Biochemist: The target is a haloacid dehalogenase-like hydrolase from Pirellulaceae: MERKRIIYIDVDDTLIRTFGTKQIPMTSCVDYVRRMHADGHTLYCWSRGGAEYSRDVAASLGIDECFLGFLPKPDVVLDDRGADLLDYCEFILPSNASNH

The starting minibinder is: SREAIKAKAKAELRELFRDFVTFVAEIGDDTEEDREAAMRTGREDLRRQTPLSDEEIERLVDEAFAEVEAEARRAQ

A model of the two together, with the target as the first chain:
Amino acid sequence: MERKRIIYIDVDDTLIRTFGTKQIPMTSCVDYVRRMHADGHTLYCWSRGGAEYSRDVAASLGIDECFLGFLPKPDVVLDDRGADLLDYCEFILPSNASNH
Amino acid sequence: SREAIKAKAKAELRELFRDFVTFVAEIGDDTEEDREAAMRTGREDLRRQTPLSDEEIERLVDEAFAEVEAEARRAQ
Repeated sequence: MERKRIIYIDVDDTLIRTFGTKQIPMTSCVDYVRRMHADGHTLYCWSRGGAEYSRDVAASLGIDECFLGFLPKPDVVLDDRGADLLDYCEFILPSNASNH
Repeated sequence: SREAIKAKAKAELRELFRDFVTFVAEIGDDTEEDREAAMRTGREDLRRQTPLSDEEIERLVDEAFAEVEAEARRAQ
């Protein structure tokens, strides 16, 4: 069994995409959230749109309970590694969610 | 190879369009404006993510969308 991980999930262009007047759930990414939660990983949902927006979208998709928290994406990060602060992280594009 | 790039691109388009088609069928509200927006999004995705020409992109998008629509009809 792999170590439990901390996973951050974006909202726009990840959990949903907007086509004309419709906001479409991205099924593979929603399924990814459910699988990671079921596997015991800790999930946070974040967006440039803010914590409340992130929560509202997740709730509309029925996956808000999968997340431990909701966050805005930062404007400023004070960190001794600067731009390299996430070098240890695995980055997954939404198109690859079903294969992860 | 260029053929591998096309195959991956088409698979990603089909997934995107399947989500769109499924959702609009579920709510019973499929408009030409929204369909065009979905296809435009698919073209923009490939333009950003691949070295494919505009002609190749347009062909893959049209094929993927048509194939997904046909799949949805057979699943009824």

All structures and outcomes here are predictions from a model, unchecked by experiment.

The first candidate changes the binder's glutamate 15 to arginine, threonine 31 to serine and aspartate 34 to tyrosine. What happens?

Structural biologist: Glu15 hydrogen-bonds to target Ser28, Thr31 grazes target Lys22, and Asp34 hydrogen-bonds to target Thr21 and forms a salt bridge with Lys22. The candidate is far less likely to bind, by the model, so the starting design remains our template. No reliable pose emerges; losing Asp34's polar contacts is one possible cause.

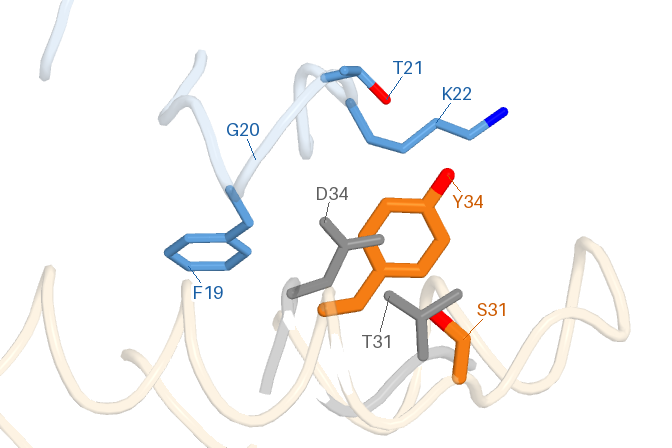
Aspartate 34 to tyrosine and threonine 31 to serine, with old side chains gray, new ones orange and target Phe19 through Lys22 blue. Throughout, dashed lines are the polar contacts of just the one model drawn; the text counts only contacts that most of the models share.

Biochemist: What about phenylalanine 20 to tyrosine, in the binder's first helix?

Structural biologist: Phe20 rests against target Phe19 and Ile24. The mutation is predicted to stabilize the complex and enters the template. Tyrosine keeps both contacts, while binder Asp29 stops packing against target Lys22. The contacts don't explain the gain.

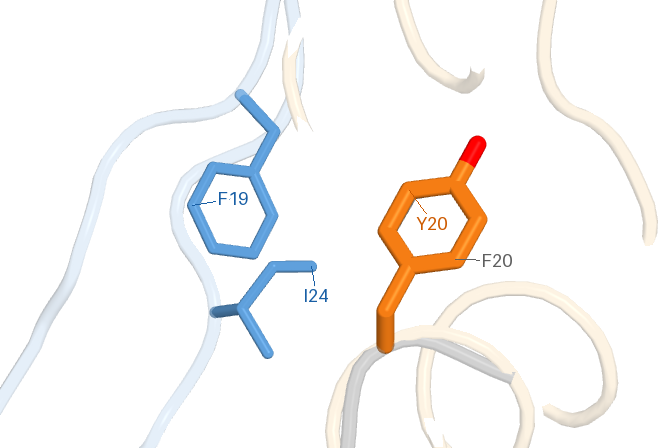
Phenylalanine 20 to tyrosine, beside target Phe19 and Ile24.

Biochemist: And glutamate 12 to tyrosine, glutamate 15 to tyrosine and aspartate 34 to tryptophan?

Structural biologist: Glu12 brushes target Ser95, Glu15 bonds to target Ser28, and Asp34 holds target Thr21 and Lys22. This candidate is predicted to bind more weakly and is dropped. Both tyrosines find partners: target Arg17 and Ser95 for Tyr12, and target Met26, Pro94 and Ser95 for Tyr15. But Trp34 merely leans on Lys22, and the lost hydrogen bonds and salt bridge may outweigh the added packing.

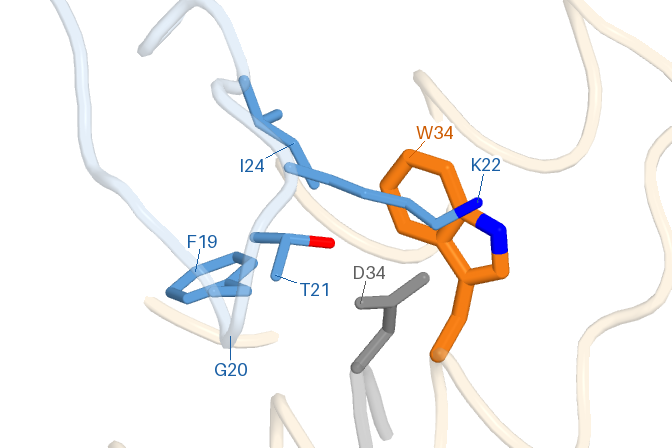
Aspartate 34 to tryptophan, near target Thr21 and Lys22.

Biochemist: How about aspartate 19 to glutamine, phenylalanine 23 to aspartate and threonine 41 to lysine?

Structural biologist: Binder Asp19 lies against target Met26 and hydrogen-bonds to target Thr27. Phe23 covers target Ile24 and Pro25, and Thr41 meets target Phe19. By the model, binding becomes much less likely, and the template stays. There is no trustworthy pose, but placing charges against nonpolar side chains is plausibly costly.

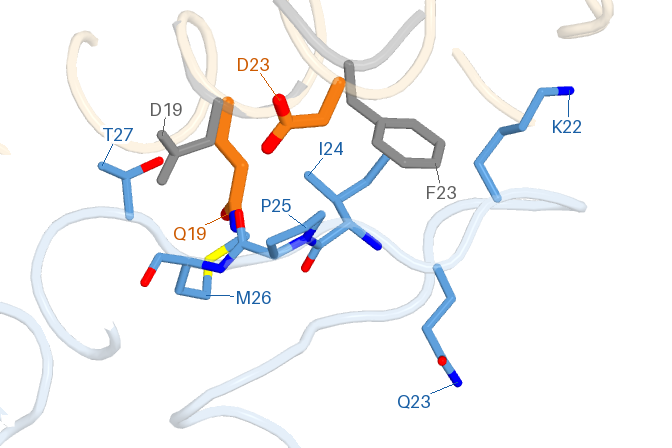
Aspartate 19 to glutamine and phenylalanine 23 to aspartate, overlaid on the template's pose beside target Lys22 through Thr27.

Biochemist: What comes of aspartate 30 to histidine with aspartate 45 to glutamine?

Structural biologist: Asp30, in the binder's loop, skims target Lys22; Asp45, in the second helix, forms a salt bridge with target Arg17. The pair is predicted to destabilize the complex and isn't kept. His30 remains peripheral, Gln45 hydrogen-bonds to Arg17, and binder Glu15 loses target Ser28. A neutral amide may be a poorer partner for arginine than a carboxylate.

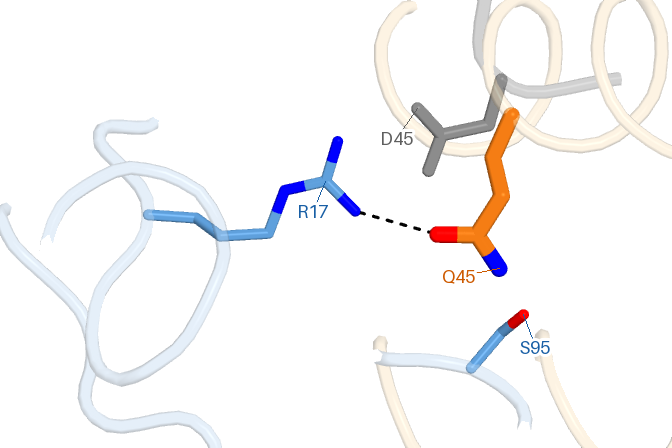
Aspartate 45 to glutamine, with target Arg17 and Ser95.

Biochemist: Next, glutamate 12 to methionine, aspartate 19 to proline and alanine 37 to isoleucine?

Structural biologist: Glu12 hardly reaches target Ser95, Asp19 bonds to the backbone and side chain of target Thr27, and Ala37 sits against target Phe19. Much weaker binding is predicted, so none carries forward. Met12 packs against Ser95 and Ile37 against Phe19, but Pro19 retains only target Met26. Proline cannot replace the carboxylate's hydrogen bonds and may distort the helix.

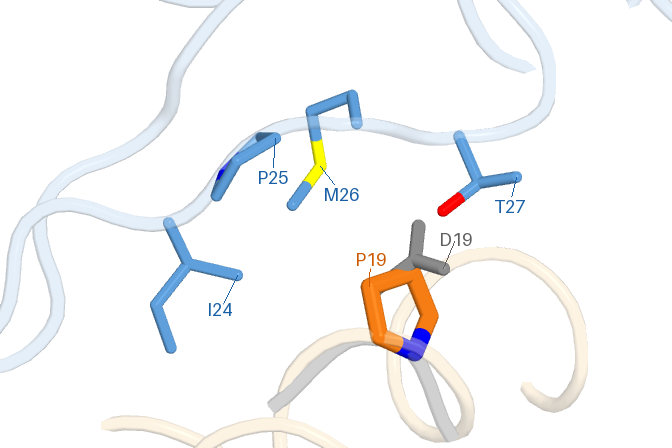
Aspartate 19 to proline, beside target Met26 and Thr27.

Biochemist: And glutamate 12 to methionine with glycine 28 to asparagine?

Structural biologist: Glu12 has that glancing contact with target Ser95, while Gly28, in the binder's loop, has no consistent partner. This candidate is predicted to bind more tightly and becomes the template. Met12 settles against Ser95, and Asn28 stays free. Binder Asp29 gains packing and a backbone hydrogen bond with target Lys22, and binder Glu15 switches from target Ser28 to Ser98. Either better packing or an adjusted loop could be responsible.

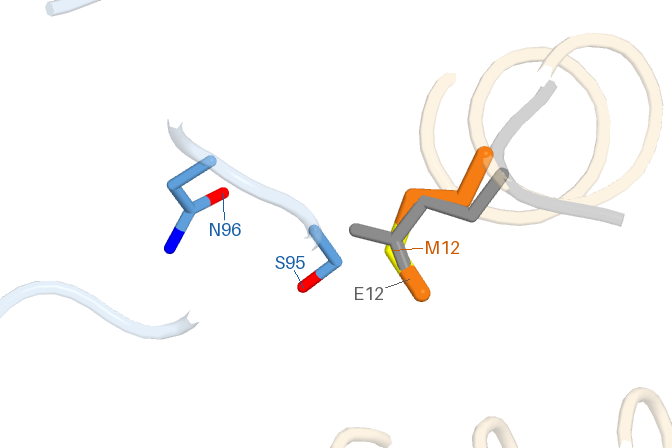
Glutamate 12 to methionine, near target Ser95 and Asn96.

Biochemist: What does leucine 16 to glutamine do alone?

Structural biologist: Leu16, in the first helix, touches target Phe19 and Met26. Predicted binding is essentially unchanged, so leucine stays. Glutamine keeps both contacts and hydrogen-bonds to target Arg17. However, binder Glu15 loses target Ser98, and binder Gln49 loses target Leu93 and Ser95, so gains and losses may cancel.

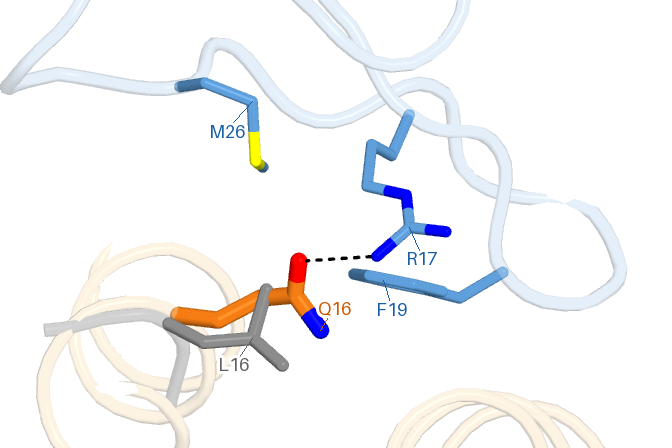
Leucine 16 to glutamine, among target Arg17, Phe19 and Met26.

Biochemist: How do phenylalanine 23 to histidine and glutamine 49 to histidine fare?

Structural biologist: Phe23 spans target Lys22, Ile24 and Pro25; Gln49 touches target Leu93 and hydrogen-bonds to target Ser95. The model makes this candidate less likely to bind, and it is set aside. His23 loses Lys22, and His49 has no lasting contact. The smaller, more polar ring at 23 or the lost bond at 49 could each contribute.

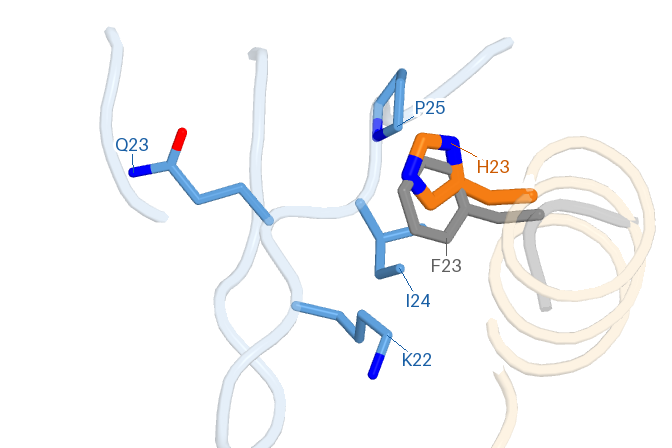
Phenylalanine 23 to histidine, against target Lys22 through Pro25.

Biochemist: What of lysine 8 to glutamine, phenylalanine 23 to tryptophan and isoleucine 27 to leucine?

Structural biologist: Lys8 grazes target Asn96, Phe23 covers the same patch, and Ile27 rests on target Lys22. Together they are predicted to destabilize the complex, leaving the template unchanged. Gln8 has no steady partner and Leu27 keeps Lys22, while Trp23 reaches only target Ile24 and Pro25. The larger ring may fit less well, though its effect isn't isolated.

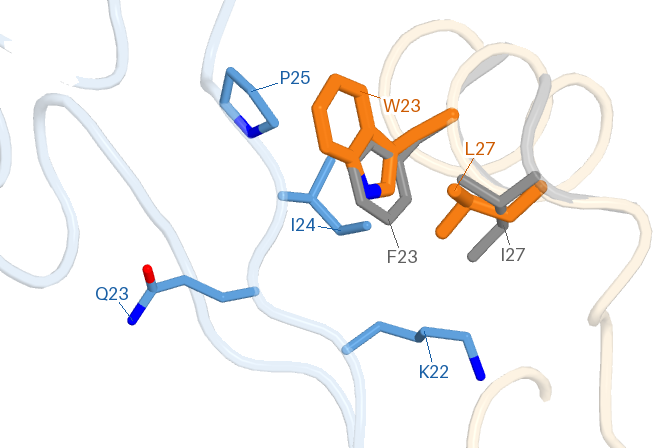
Phenylalanine 23 to tryptophan and isoleucine 27 to leucine, beside target Lys22 through Pro25.

Biochemist: And phenylalanine 23 to alanine with alanine 37 to phenylalanine?

Structural biologist: Phe23 lies across target Lys22, Ile24 and Pro25, and Ala37 meets target Phe19. The candidate is predicted to bind far more weakly and is discarded. Ala23 reaches only Ile24, which binder Tyr20 now loses. Phe37 touches target Phe19 and Gly20, but a ring there apparently cannot make up for the one removed.

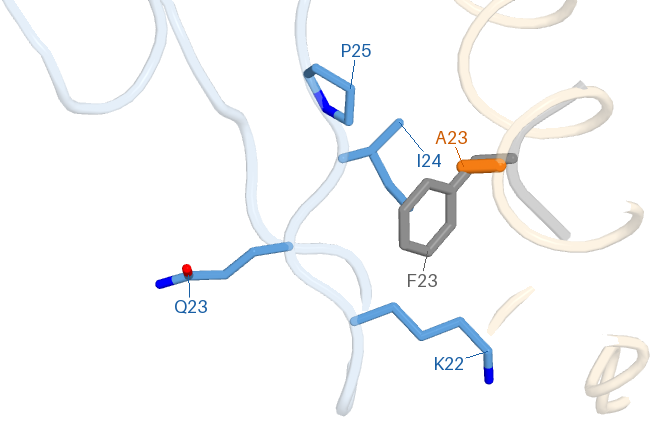
Phenylalanine 23 to alanine, facing target Lys22 through Pro25.

Biochemist: What about alanine 11 to arginine with alanine 38 to valine?

Structural biologist: Ala11 has no regular target contact, and Ala38, in the second helix, touches target Phe19. Tighter binding is predicted, and both mutations join the template. Arg11 finds no steady partner. Val38 keeps Phe19 as binder Tyr20 loses it, and binder Val24 gains target Lys22. Valine may fill the space beside the ring better, but the credit could be shared.

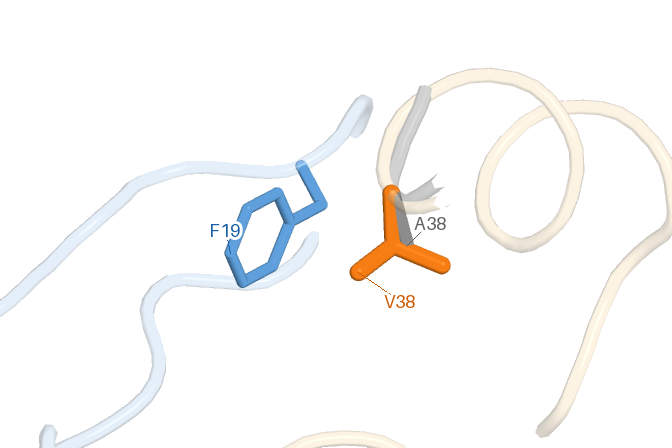
Alanine 38 to valine, next to target Phe19.

Biochemist: Then lysine 8 to glutamate with leucine 16 to glutamine?

Structural biologist: In this template, Lys8 hydrogen-bonds to target Asn96 and Leu16 contacts target Phe19. The candidate is about as likely to bind, by the model, and isn't adopted. Glu8 only brushes target Asn96 and Asn99. Gln16 adds target Arg17 and Met26, and binder Arg11 bonds to target Ser95 and Ser98, while binder Gln49 loses target Leu93. The new bonds may only repay the lost contacts and the cost of shedding water.

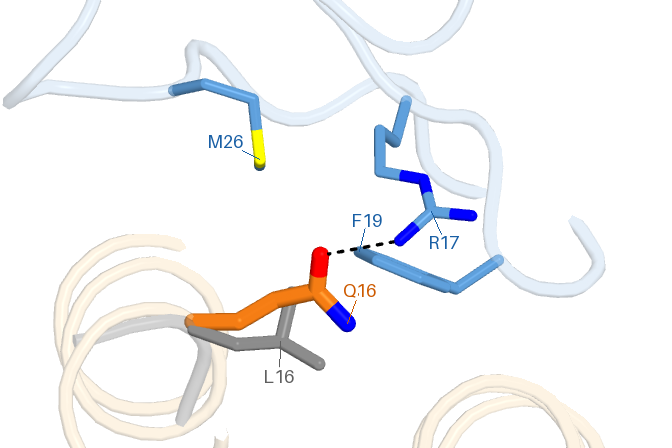
Leucine 16 to glutamine, with target Arg17, Phe19 and Met26.

Biochemist: What happens with just aspartate 34 to asparagine?

Structural biologist: Asp34, in the second helix, hydrogen-bonds to the backbone and side chain of target Thr21 and pairs with the charge of target Lys22. The mutation is predicted to destabilize the complex greatly, so aspartate stays. Asn34 only skims target Phe19, Gly20 and Thr21, and binder Asp29 loses its backbone bond to Lys22. Since asparagine is nearly the same size, the charge and paired acceptor oxygens are probably what matter.

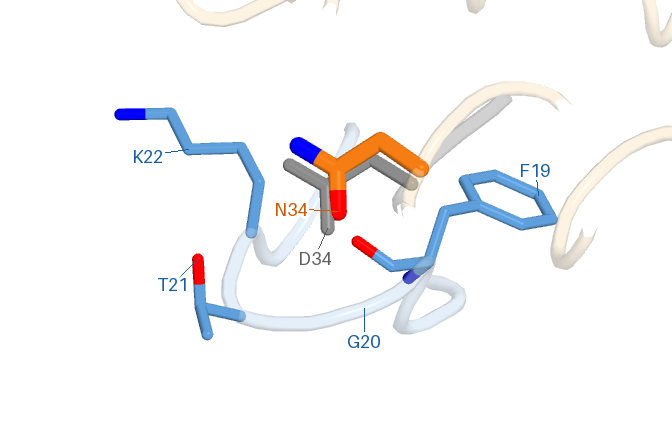
Aspartate 34 to asparagine, beside target Phe19 through Lys22.

Biochemist: And aspartate 19 to leucine with phenylalanine 23 to leucine?

Structural biologist: Asp19 engages target Met26 and Thr27, and Phe23 covers target Lys22, Ile24 and Pro25. Binding is far less likely, by the model, and the template holds. Without a dependable pose I can only infer why: leucine offers neither aspartate's hydrogen bonds nor phenylalanine's broad face.

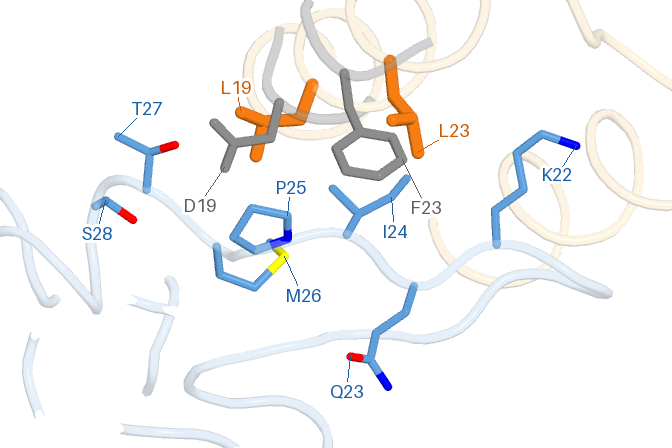
Aspartate 19 to leucine and phenylalanine 23 to leucine, with target Lys22 through Ser28.

Biochemist: How about aspartate 19 to isoleucine with alanine 37 to valine?

Structural biologist: Asp19 hydrogen-bonds to target Thr27, and Ala37 abuts target Phe19. This pair is predicted to bind much more weakly and is left behind. Ile19 lies against target Ile24 and Met26, and Val37 against target Phe19 and Gly20. The Thr27 bonds vanish, and binder Lys8, Met12 and Glu15 lose contacts too, suggesting that Asp19 helps position the first helix.

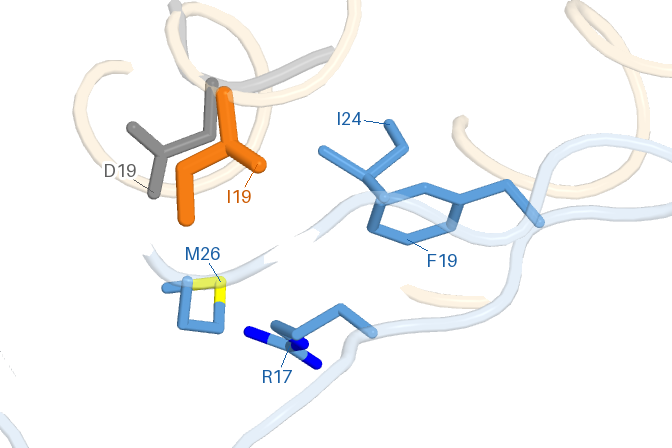
Aspartate 19 to isoleucine, with the old binder overlaid on the new pose near target Ile24 and Met26.

Biochemist: What about lysine 8 to glutamate, methionine 39 to lysine and glutamine 49 to glutamate?

Structural biologist: Lys8 bonds to target Asn96, Met39 has no stable target contact, and Gln49 meets target Leu93 and Ser95. These mutations are predicted to stabilize the complex and are kept. Glu8 hydrogen-bonds to target Asn99, Lys39 stays free, and Glu49 preserves glutamine's contacts. Binder Arg11 gains bonds to target Ser98 and the backbone of Ser95. That network may help, although the same Arg11 bonds appear in an earlier candidate without a gain.

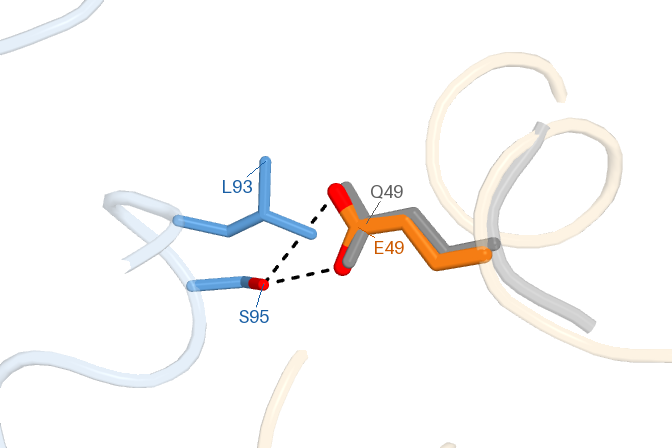
Glutamine 49 to glutamate, beside target Leu93 and Ser95.

Biochemist: Which design comes out best overall?

Structural biologist: That one, which by the model is far more likely to bind than the starting design: SREAIKAEAKRMLRELFRDYVTFVAEINDDTEEDREAVKRTGREDLRRETPLSDEEIERLVDEAFAEVEAEARRAQ

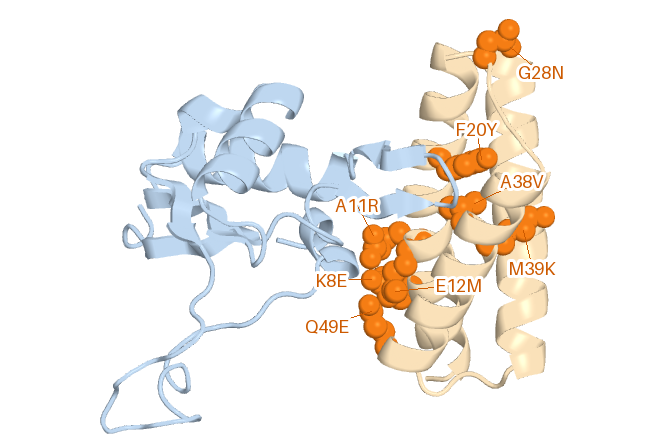
The whole complex, with the target pale blue, the binder pale orange and side chains that differ from the start as orange spheres.

Biochemist: So what does this target want from a binder?

Structural biologist: The predictions favor carboxylates around a nonpolar center. Binder Asp34, facing target Thr21 and Lys22, has the clearest support. Asp19 at target Thr27 and Asp45 at target Arg17 also look preferred, though their replacements always come with other mutations.

In the center, they favor binder Phe23 over target Lys22, Ile24 and Pro25, Tyr20 against Ile24, and compact side chains at binder positions 37, 38 and 41 around target Phe19. Position 16 accepts leucine or glutamine. Toward target Leu93 through Asn99, the best design uses Met12 for packing and Glu8, Arg11, Glu15 and Glu49 for hydrogen bonds, with their separate contributions unresolved.

The predictions argue against neutralizing those aspartates, putting proline in the first helix, or exchanging Phe23 for something smaller, bulkier or more polar, even when new packing appears elsewhere.